# Nanobody design against a Clostridium HypC/HybG/HupF family hydrogenase formation chaperone

Target sequence: MGITIPLKVIEIKGNEAVGEINGMRKNVRIDFIDSLEEGDYILINSGVALNKVSKKDALEIKEYMDSMSKL

Starting nanobody, numbered sequentially along the chain: QVQLVESGGGLVQAGGSLTLSCVASGRTFSINAMGWFRQAPGKEREFVAAIGWSSGITNYADSVKGRFTISRDDAKNTVYLQMNSLKPEETAVYYCAALAESPDGRPGSIDEYWGQGTQVTVSS

The two are predicted to dock like this:
Amino acid sequence: MGITIPLKVIEIKGNEAVGEINGMRKNVRIDFIDSLEEGDYILINSGVALNKVSKKDALEIKEYMDSMSKL
Amino acid sequence: QVQLVESGGGLVQAGGSLTLSCVASGRTFSINAMGWFRQAPGKEREFVAAIGWSSGITNYADSVKGRFTISRDDAKNTVYLQMNSLKPEETAVYYCAALAESPDGRPGSIDEYWGQGTQVTVSS
């Protein structure tokens, strides 16, 4: 299924973070990100974050996803 | 349920190159991502590079960008770290790691697996 989803980081605890999209919270692994702070945006695939992204890019991806769900 | 074995470490002069390999075995179909960490004496373990197993997306620590390349060979269940322009400060034990779905069946559970480490020594 490998779908990439943007999340805003809400909380960080060790090798895990809580991210949020559209009011829903998800637990993700952040072992493979060099540095991460609350408020950062990440892209996740299969429960693992590999990339930080800008807020602008995350919102563009979210808008695309939201437009697809209206069909 | 996943075993990782590193190889390719050794002694190299500053400015030189070295390739590390990490072979995965066991439940390799469950691997979501693999990567490399390193730990120098007296320092905390630090992230080096990672690759998403199905996606091929890579991520690098800022300190190694442009000099190190992570790649994979799916047929051999192997991840490589090509290290170029090595610096004495990069002397460390390099560890392979994998993030994989937990075998106990809980949705979204991710376990981490580690290799034994391979020593890289960069002399000036």
């Amino acid at each position: 299924m490998g779908i990439t989803i943007p999340l805003k980081v809400i909380e960080i605890k060790g090798n895990e973070a809580v991210g949020e999209i559209n009011g829903m919270r998800k637990n993700v692994r952040i072992d493979f990100i060099d540095s991460l702070e609350e408020g950062d945006y990440i892209l996740i695939n299969s429960g693992v974050a590999l990339n930080k992204v800008s807020k602008k890019d995350a919102l563009e991806i979210k808008e695309y996803m939201d437009s697809m769900s209206k069909l | 349920q996943v075993q990782l074995v590193e190889s390719g470490g050794g002694l190299v002069q500053a400015g030189g190159s070295l390739t590390l390999s990490c072979v995965a075995s066991g439940r390799t179909f469950s691997i979501n991502a693999m990567g490399w960490f390193r730990q120098a004496p007296g320092k905390e373990r630090e992230f080096v590079a990672a690759i998403g197993w199905s996606s091929g997306i890579t991520n690098y620590a800022d300190s190694v960008k442009g000099r190190f390349t992570i790649s994979r060979d799916d047929a051999k269940n192997t991840v490589y770290l090509q290290m170029n322009s090595l610096k004495p400060e990069e002397t460390a034990v390099y560890y392979c790691a994998a993030l994989a779905e937990s075998p106990d069946g809980r949705p979204g559970s991710i376990d981490e697996y580690w290799g034994q480490g391979t020593q890289v020594t960069v002399s000036s």

All structures and effects on binding described here are computed predictions, not laboratory measurements.

## CDR1 at positions 32 and 33

Problem: Does predicted binding survive A33W intact?

Solution: No, it is predicted to weaken greatly. In the starting design, A33 of CDR1 rests against the target's F32. With tryptophan there, the nanobody cannot be placed reliably on the target, so there are no new contacts to inspect. The rigid double ring is probably too bulky for the space. The starting design remains the baseline, the best so far, on which the next mutation is made.

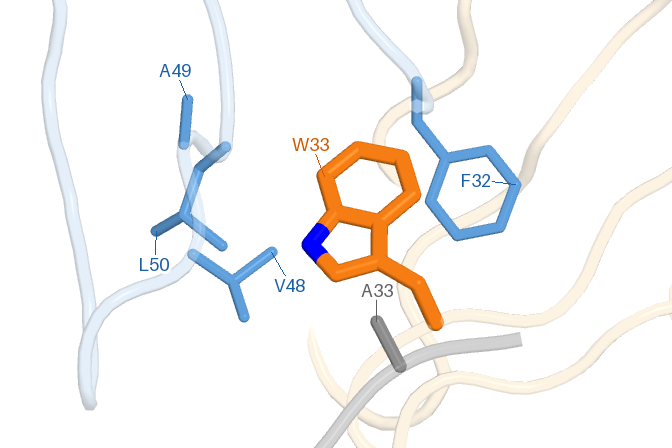
A33W beside target F32, V48, A49 and L50, with the old side chain in gray, the new one in orange and target residues in blue. The close-ups each come from a single predicted structure, whose polar contacts are dashed; the description keeps to bonds found in a majority of the models.

Problem: Would the nanobody bind better or worse after N32L?

Solution: Better, according to the prediction. N32 of CDR1 hydrogen bonds to the backbone of target S46, whereas leucine lies against target V48. Elsewhere, binder I110 gains contact with target G47, and binder D62 no longer sits near the similarly charged target D34. Covering a nonpolar valine appears to be worth more than the lost hydrogen bond. N32L joins the baseline.

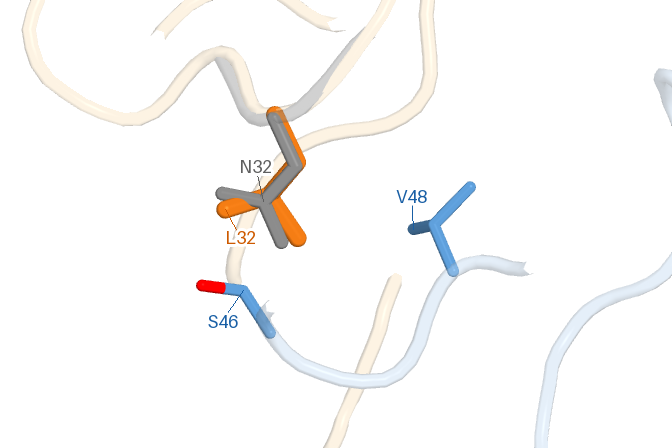
N32L with target S46 and V48.

## CDR3 beside target R29

Problem: Can you say whether the nanobody attaches better after I110W?

Solution: No, it is predicted to attach far less well. I110 of CDR3 touches target R29 and G47, and its backbone hydrogen bonds to R29. Tryptophan still touches these residues and reaches target V28, but the hydrogen bond disappears. Binder A97 also loses target F32, while binder L32 gains target S46 and binder A61 and D62 meet target D34. Such scattered changes suggest that the large ring shifts the whole nanobody. The baseline keeps I110.

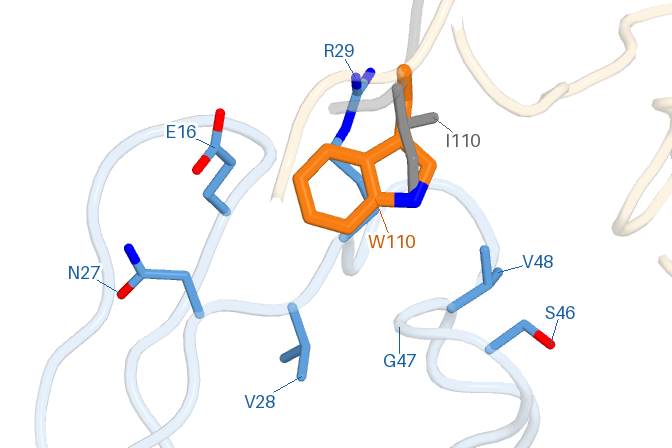
I110W among target residues including V28, R29 and G47.

Problem: Does modelled binding come through I110T intact?

Solution: No, it is expected to weaken. Threonine preserves the backbone hydrogen bond and the packing with target R29, but loses target G47. A smaller, more polar side chain probably covers this spot less well. Isoleucine stays, having fared better than both a larger and a smaller replacement.

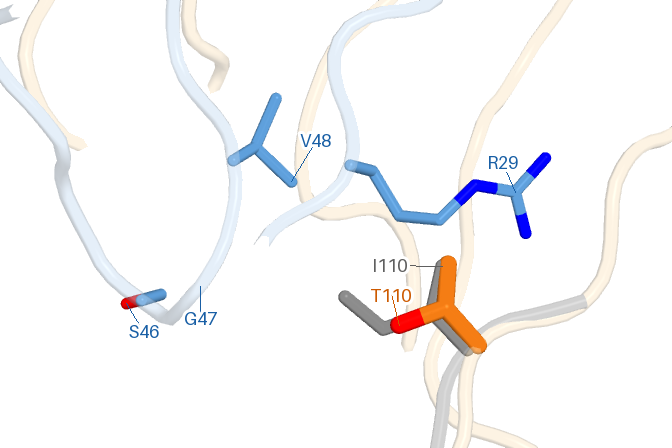
I110T with target R29, S46, G47 and V48.

## Along CDR2 and CDR3

Problem: Would binding be better or worse after G52A and S55A together?

Solution: Much worse, the prediction indicates. In the baseline, G52 and S55 of CDR2 only graze target L50. Afterwards, A52 sits against L50 and A55 brushes target N45. These contacts do not explain so large a loss, and neither mutation can be blamed alone. Both are dropped.

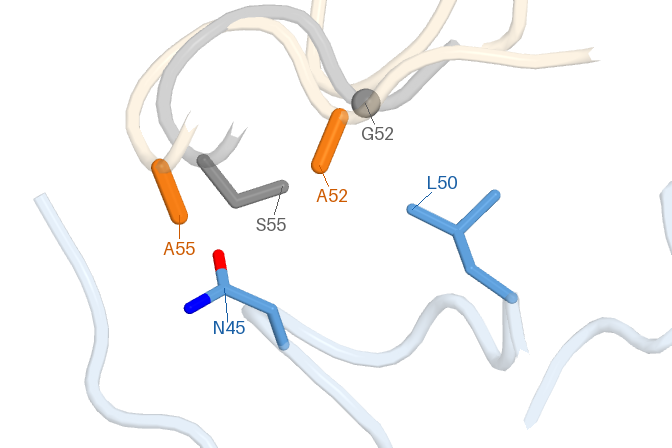
G52A and S55A with target N45 and L50.

Problem: After L99M, does the nanobody attach better than before?

Solution: No, it is modelled as attaching less well. L99 of CDR3 touches target R29, D31, F32 and V48, and methionine lets go of R29. Binder L32 gains target S46, but binder A97 loses target F32, and binder D62 returns near the negative target D34. Branched leucine seems to fill this site better than the unbranched, flexible methionine. L99 is retained.

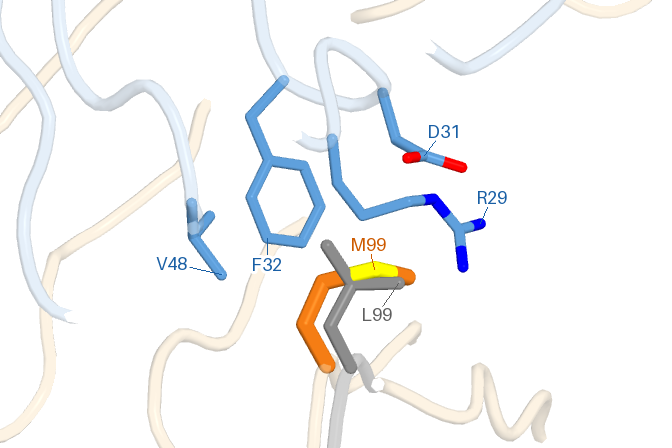
L99M with target R29, D31, F32 and V48.

Problem: Is predicted binding still intact after L99Y?

Solution: No, it is predicted to fall sharply. Leucine's fit among target R29, D31, F32 and V48 gives way to a complex too uncertain to interpret. Tyrosine's long ring and polar hydroxyl may not suit a space that accepts a compact aliphatic group. The baseline is unchanged.

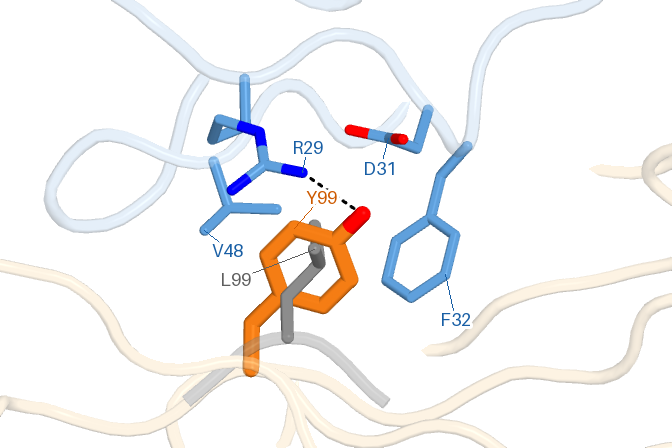
L99Y with target R29, D31, F32 and V48.

Problem: Would the nanobody bind better or worse with E112R?

Solution: Better, as computed. E112 of CDR3 forms a salt bridge with target R29 and a hydrogen bond with target N15, but lies near the negative target D31. Arginine reverses the arrangement, pairing with D31 while sitting near the positive R29, and the bond to N15 is lost. Either residue meets both attraction and repulsion, so the contacts alone do not explain the gain. Perhaps the longer arginine reaches its partner more comfortably. The baseline now carries N32L and E112R.

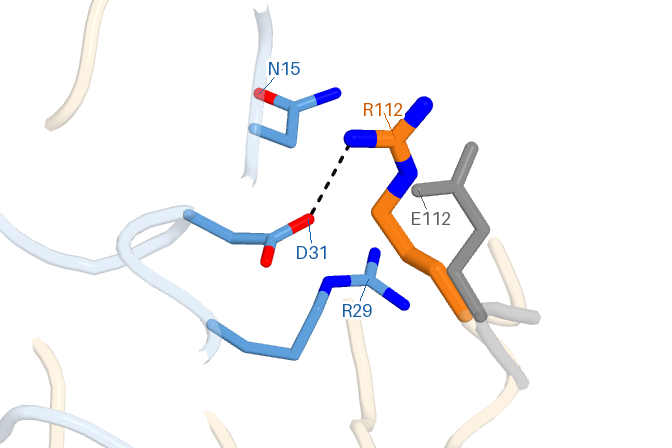
E112R with target N15, R29 and D31.

Problem: Can you tell whether S55H makes the nanobody attach better?

Solution: No, predicted attachment is about as before. S55 of CDR2 lightly touches target N45 and L50, and histidine makes fuller contact with N45. There seems to be room for a larger side chain, although this polar ring brings no clear benefit. The mutation is not carried forward.

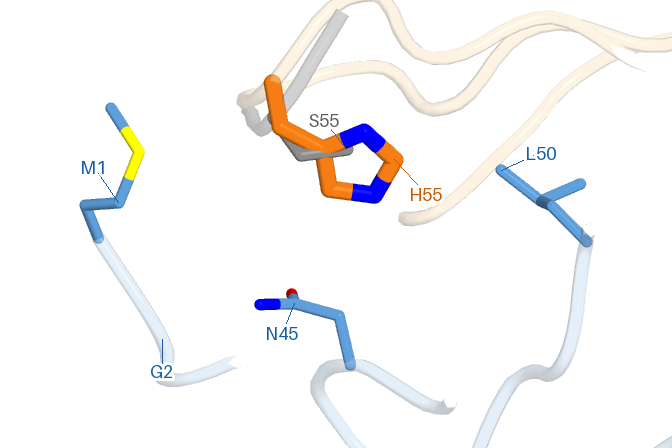
S55H with target M1, G2, N45 and L50.

## CDR1 and CDR3 around target F32

Problem: Does predicted binding survive M34F intact?

Solution: Yes, it is computed to be about the same. M34 of CDR1 only skims target F32, and phenylalanine does likewise. This side chain usually points into a nanobody's own core, which may be why exchanging hydrophobic residues matters little at the interface. The baseline keeps M34.

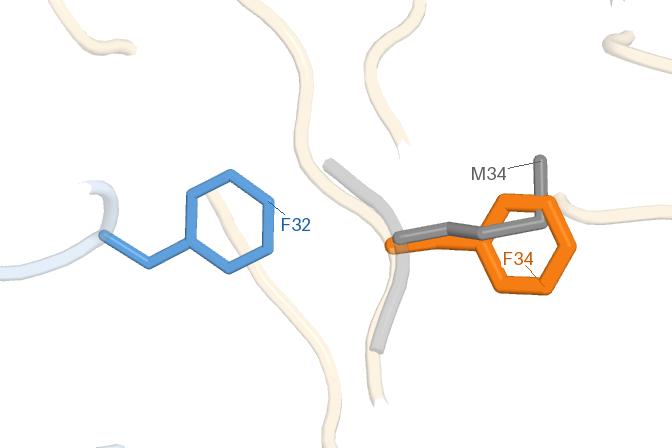
M34F with target F32.

Problem: Would G35P leave the nanobody binding better or worse?

Solution: Far worse, by prediction. G35, at the end of CDR1, makes only glancing contact with target F32, yet the proline design has no dependable bound arrangement. Proline restricts the backbone and removes an amide hydrogen, so it may distort the strand that supports the binder residues around F32. Glycine stays.

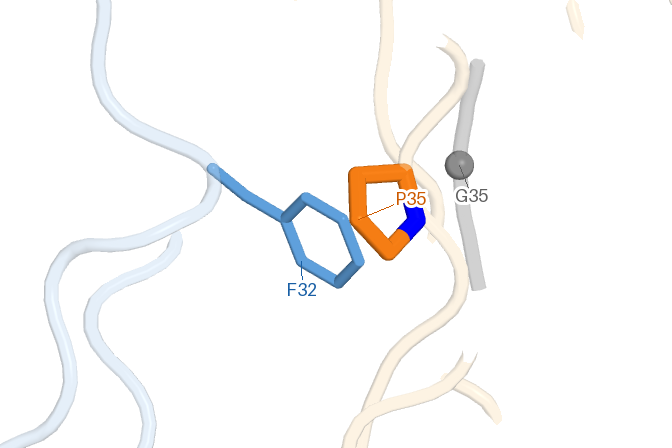
G35P near target F32, with the variant laid onto the baseline's pose.

Problem: With L32Y and L99D together, does the nanobody attach better than before?

Solution: No, it is expected to attach much less well. Binder L32 and L99 both lean on target V48, and L99 also meets target R29, D31 and F32. With the mutations, no trustworthy placement emerges. Aspartate may put a negative charge against nonpolar surface and near D31, and tyrosine may crowd V48, but their effects cannot be separated. Both leucines remain.

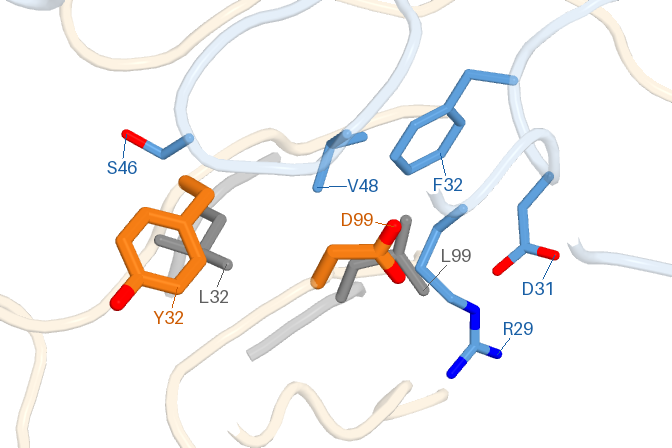
L32Y and L99D with target R29, D31, F32, S46 and V48.

## CDR2 beside target L50

Problem: Does modelled binding remain intact after G52D?

Solution: Yes, the prediction is about level with the baseline. Where G52 hardly reaches target L50, aspartate lies against it and hydrogen bonds to target N45. Binder A50 also gains L50, but binder I57 loses it, and framework residue F47 loses target D34. The gains and losses plausibly cancel. Glycine is apparently not essential here, though the baseline keeps it.

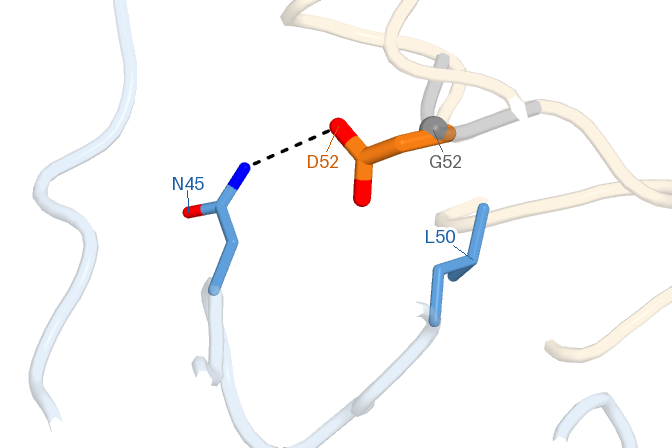
G52D with target N45 and L50.

Problem: Would the nanobody bind better or worse after A50I?

Solution: Much worse, as modelled. A50 of CDR2 touches target F32, and isoleucine adds contact with target L50. However, binder A33 loses F32, and binder N59 loses its hydrogen bond to the F32 backbone along with its packing against L50. The extra bulk seems to push neighboring residues off their partners. A50 is retained.

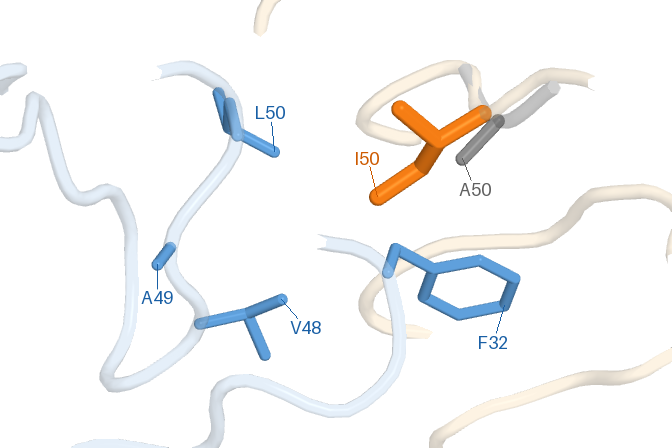
A50I with target F32, V48, A49 and L50.

Problem: Can you say whether attachment improves after N59D?

Solution: No, predicted attachment is far weaker. N59 of CDR2 hydrogen bonds to the backbone of target F32 and L50 and rests against L50. Aspartate is left touching only target N51. The two side chains are nearly the same shape, but asparagine's amide can donate hydrogen bonds to backbone carbonyls and a carboxylate cannot, which probably accounts for the loss. N59 stays.

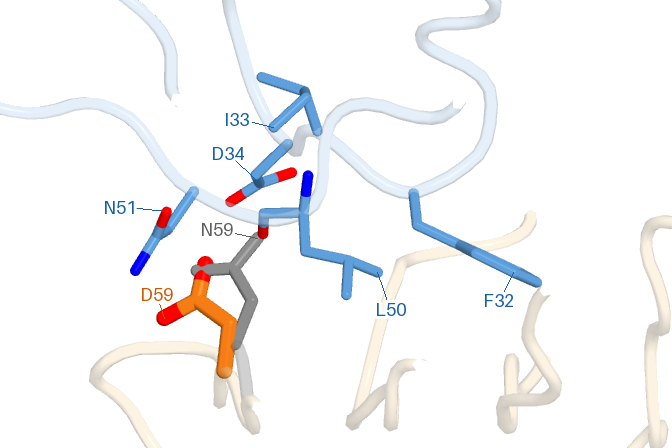
N59D with target F32, I33, D34, L50 and N51.

## Target F32 and the neighboring strand

Problem: Does predicted binding come through A97D intact?

Solution: No, it is computed to weaken greatly. A97 of CDR3 sits against target F32. Aspartate keeps that contact, and binder R112 even gains packing with target D31. The likely cost is chemical: a carboxylate pressed against a phenyl ring sheds water without finding a polar partner. The baseline keeps A97.

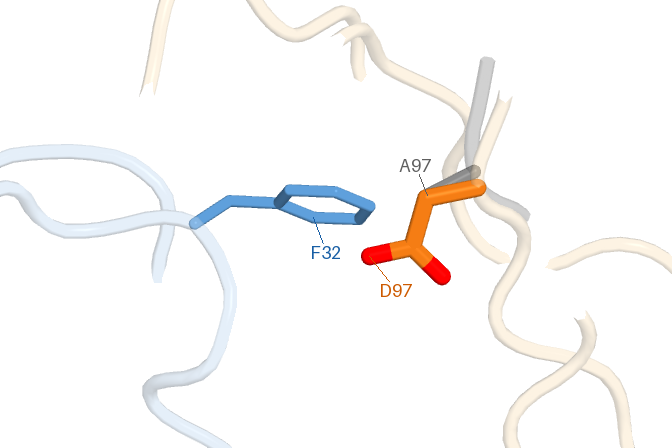
A97D with target F32.

Problem: Would binding be better or worse after A33Q and S55V together?

Solution: Better, the prediction says. Binder A33 touches only target F32, while glutamine keeps that contact, reaches target V48 and hydrogen bonds to the backbone of target A49. In CDR2, serine's faint contact with target N45 and L50 becomes valine's firmer contact with target T4 and L50. Binder I57 gains target N51, while binder N59 gives up its hydrogen bond and packing with L50.

Slender, flexible glutamine may fit where tryptophan does not, and valine may suit the nonpolar L50, but neither mutation is tested alone, so the credit belongs to the pair. Both join the baseline.

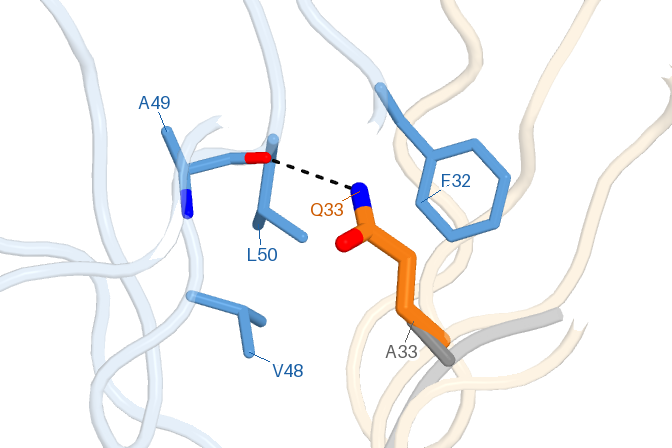
A33Q with target F32, V48, A49 and L50.

Problem: After A50K, does the nanobody attach better than before?

Solution: No, it is predicted to attach far less well. Lysine keeps alanine's contact with target F32 and hydrogen bonds to the backbone of target L50. Binder N59 switches its hydrogen bond from the backbone of F32 to that of L50, and binder I110 gains target V48. Meanwhile, binder S54 loses a hydrogen bond to target N45, and binder V55 loses target T4. As with isoleucine, a larger residue at position 50 appears to unsettle the contacts around it. The mutation is dropped.

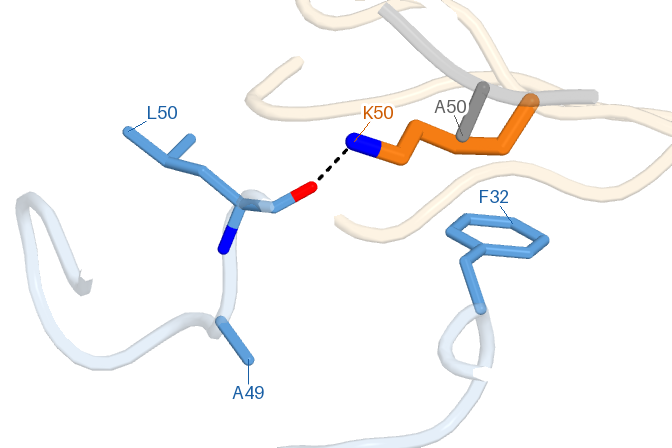
A50K with target F32, A49 and L50.

## The whole interface

The best design carries N32L, A33Q, S55V and E112R. Its interface is modelled with confidence, and it is predicted to bind far better than the starting nanobody.

Final sequence: QVQLVESGGGLVQAGGSLTLSCVASGRTFSILQMGWFRQAPGKEREFVAAIGWSVGITNYADSVKGRFTISRDDAKNTVYLQMNSLKPEETAVYYCAALAESPDGRPGSIDRYWGQGTQVTVSS

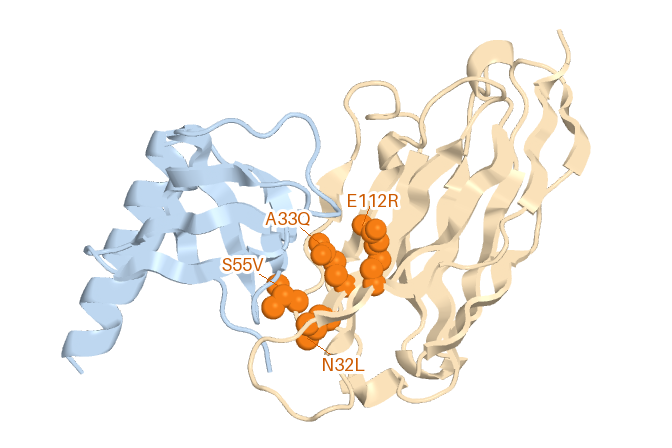
The final complex, with the target in pale blue, the nanobody in pale orange and side chains that differ from the start as orange spheres.

The predictions favor a close, largely nonpolar pocket around target F32, formed by binder Q33, F37, F47, A50, A97 and L99. Alanine is preferred at 50 and 97, and leucine fares best among the residues tried at 99. They also favor asparagine at 59, whose hydrogen bond to the F32 backbone is missing in several much poorer designs.

Around this pocket, the predictions favor leucine at binder position 32 to cover target V48, and glutamine at 33 together with valine at 55 to engage the target strand from V48 to L50. In CDR3, they favor a medium-sized hydrophobic isoleucine at 110 against target R29 and G47, and arginine at 112 to pair with target D31. Binder M34F, G52D and S55H are tolerated without predicted gain.

The changes to avoid in the binder, on these predictions, are large aromatic rings at 33, 99 and 110, added bulk at 50, aspartate at 59 or 97, proline at 35, and the pairs G52A with S55A and L32Y with L99D. New contacts appear to be of little use when they disturb the fit around target F32.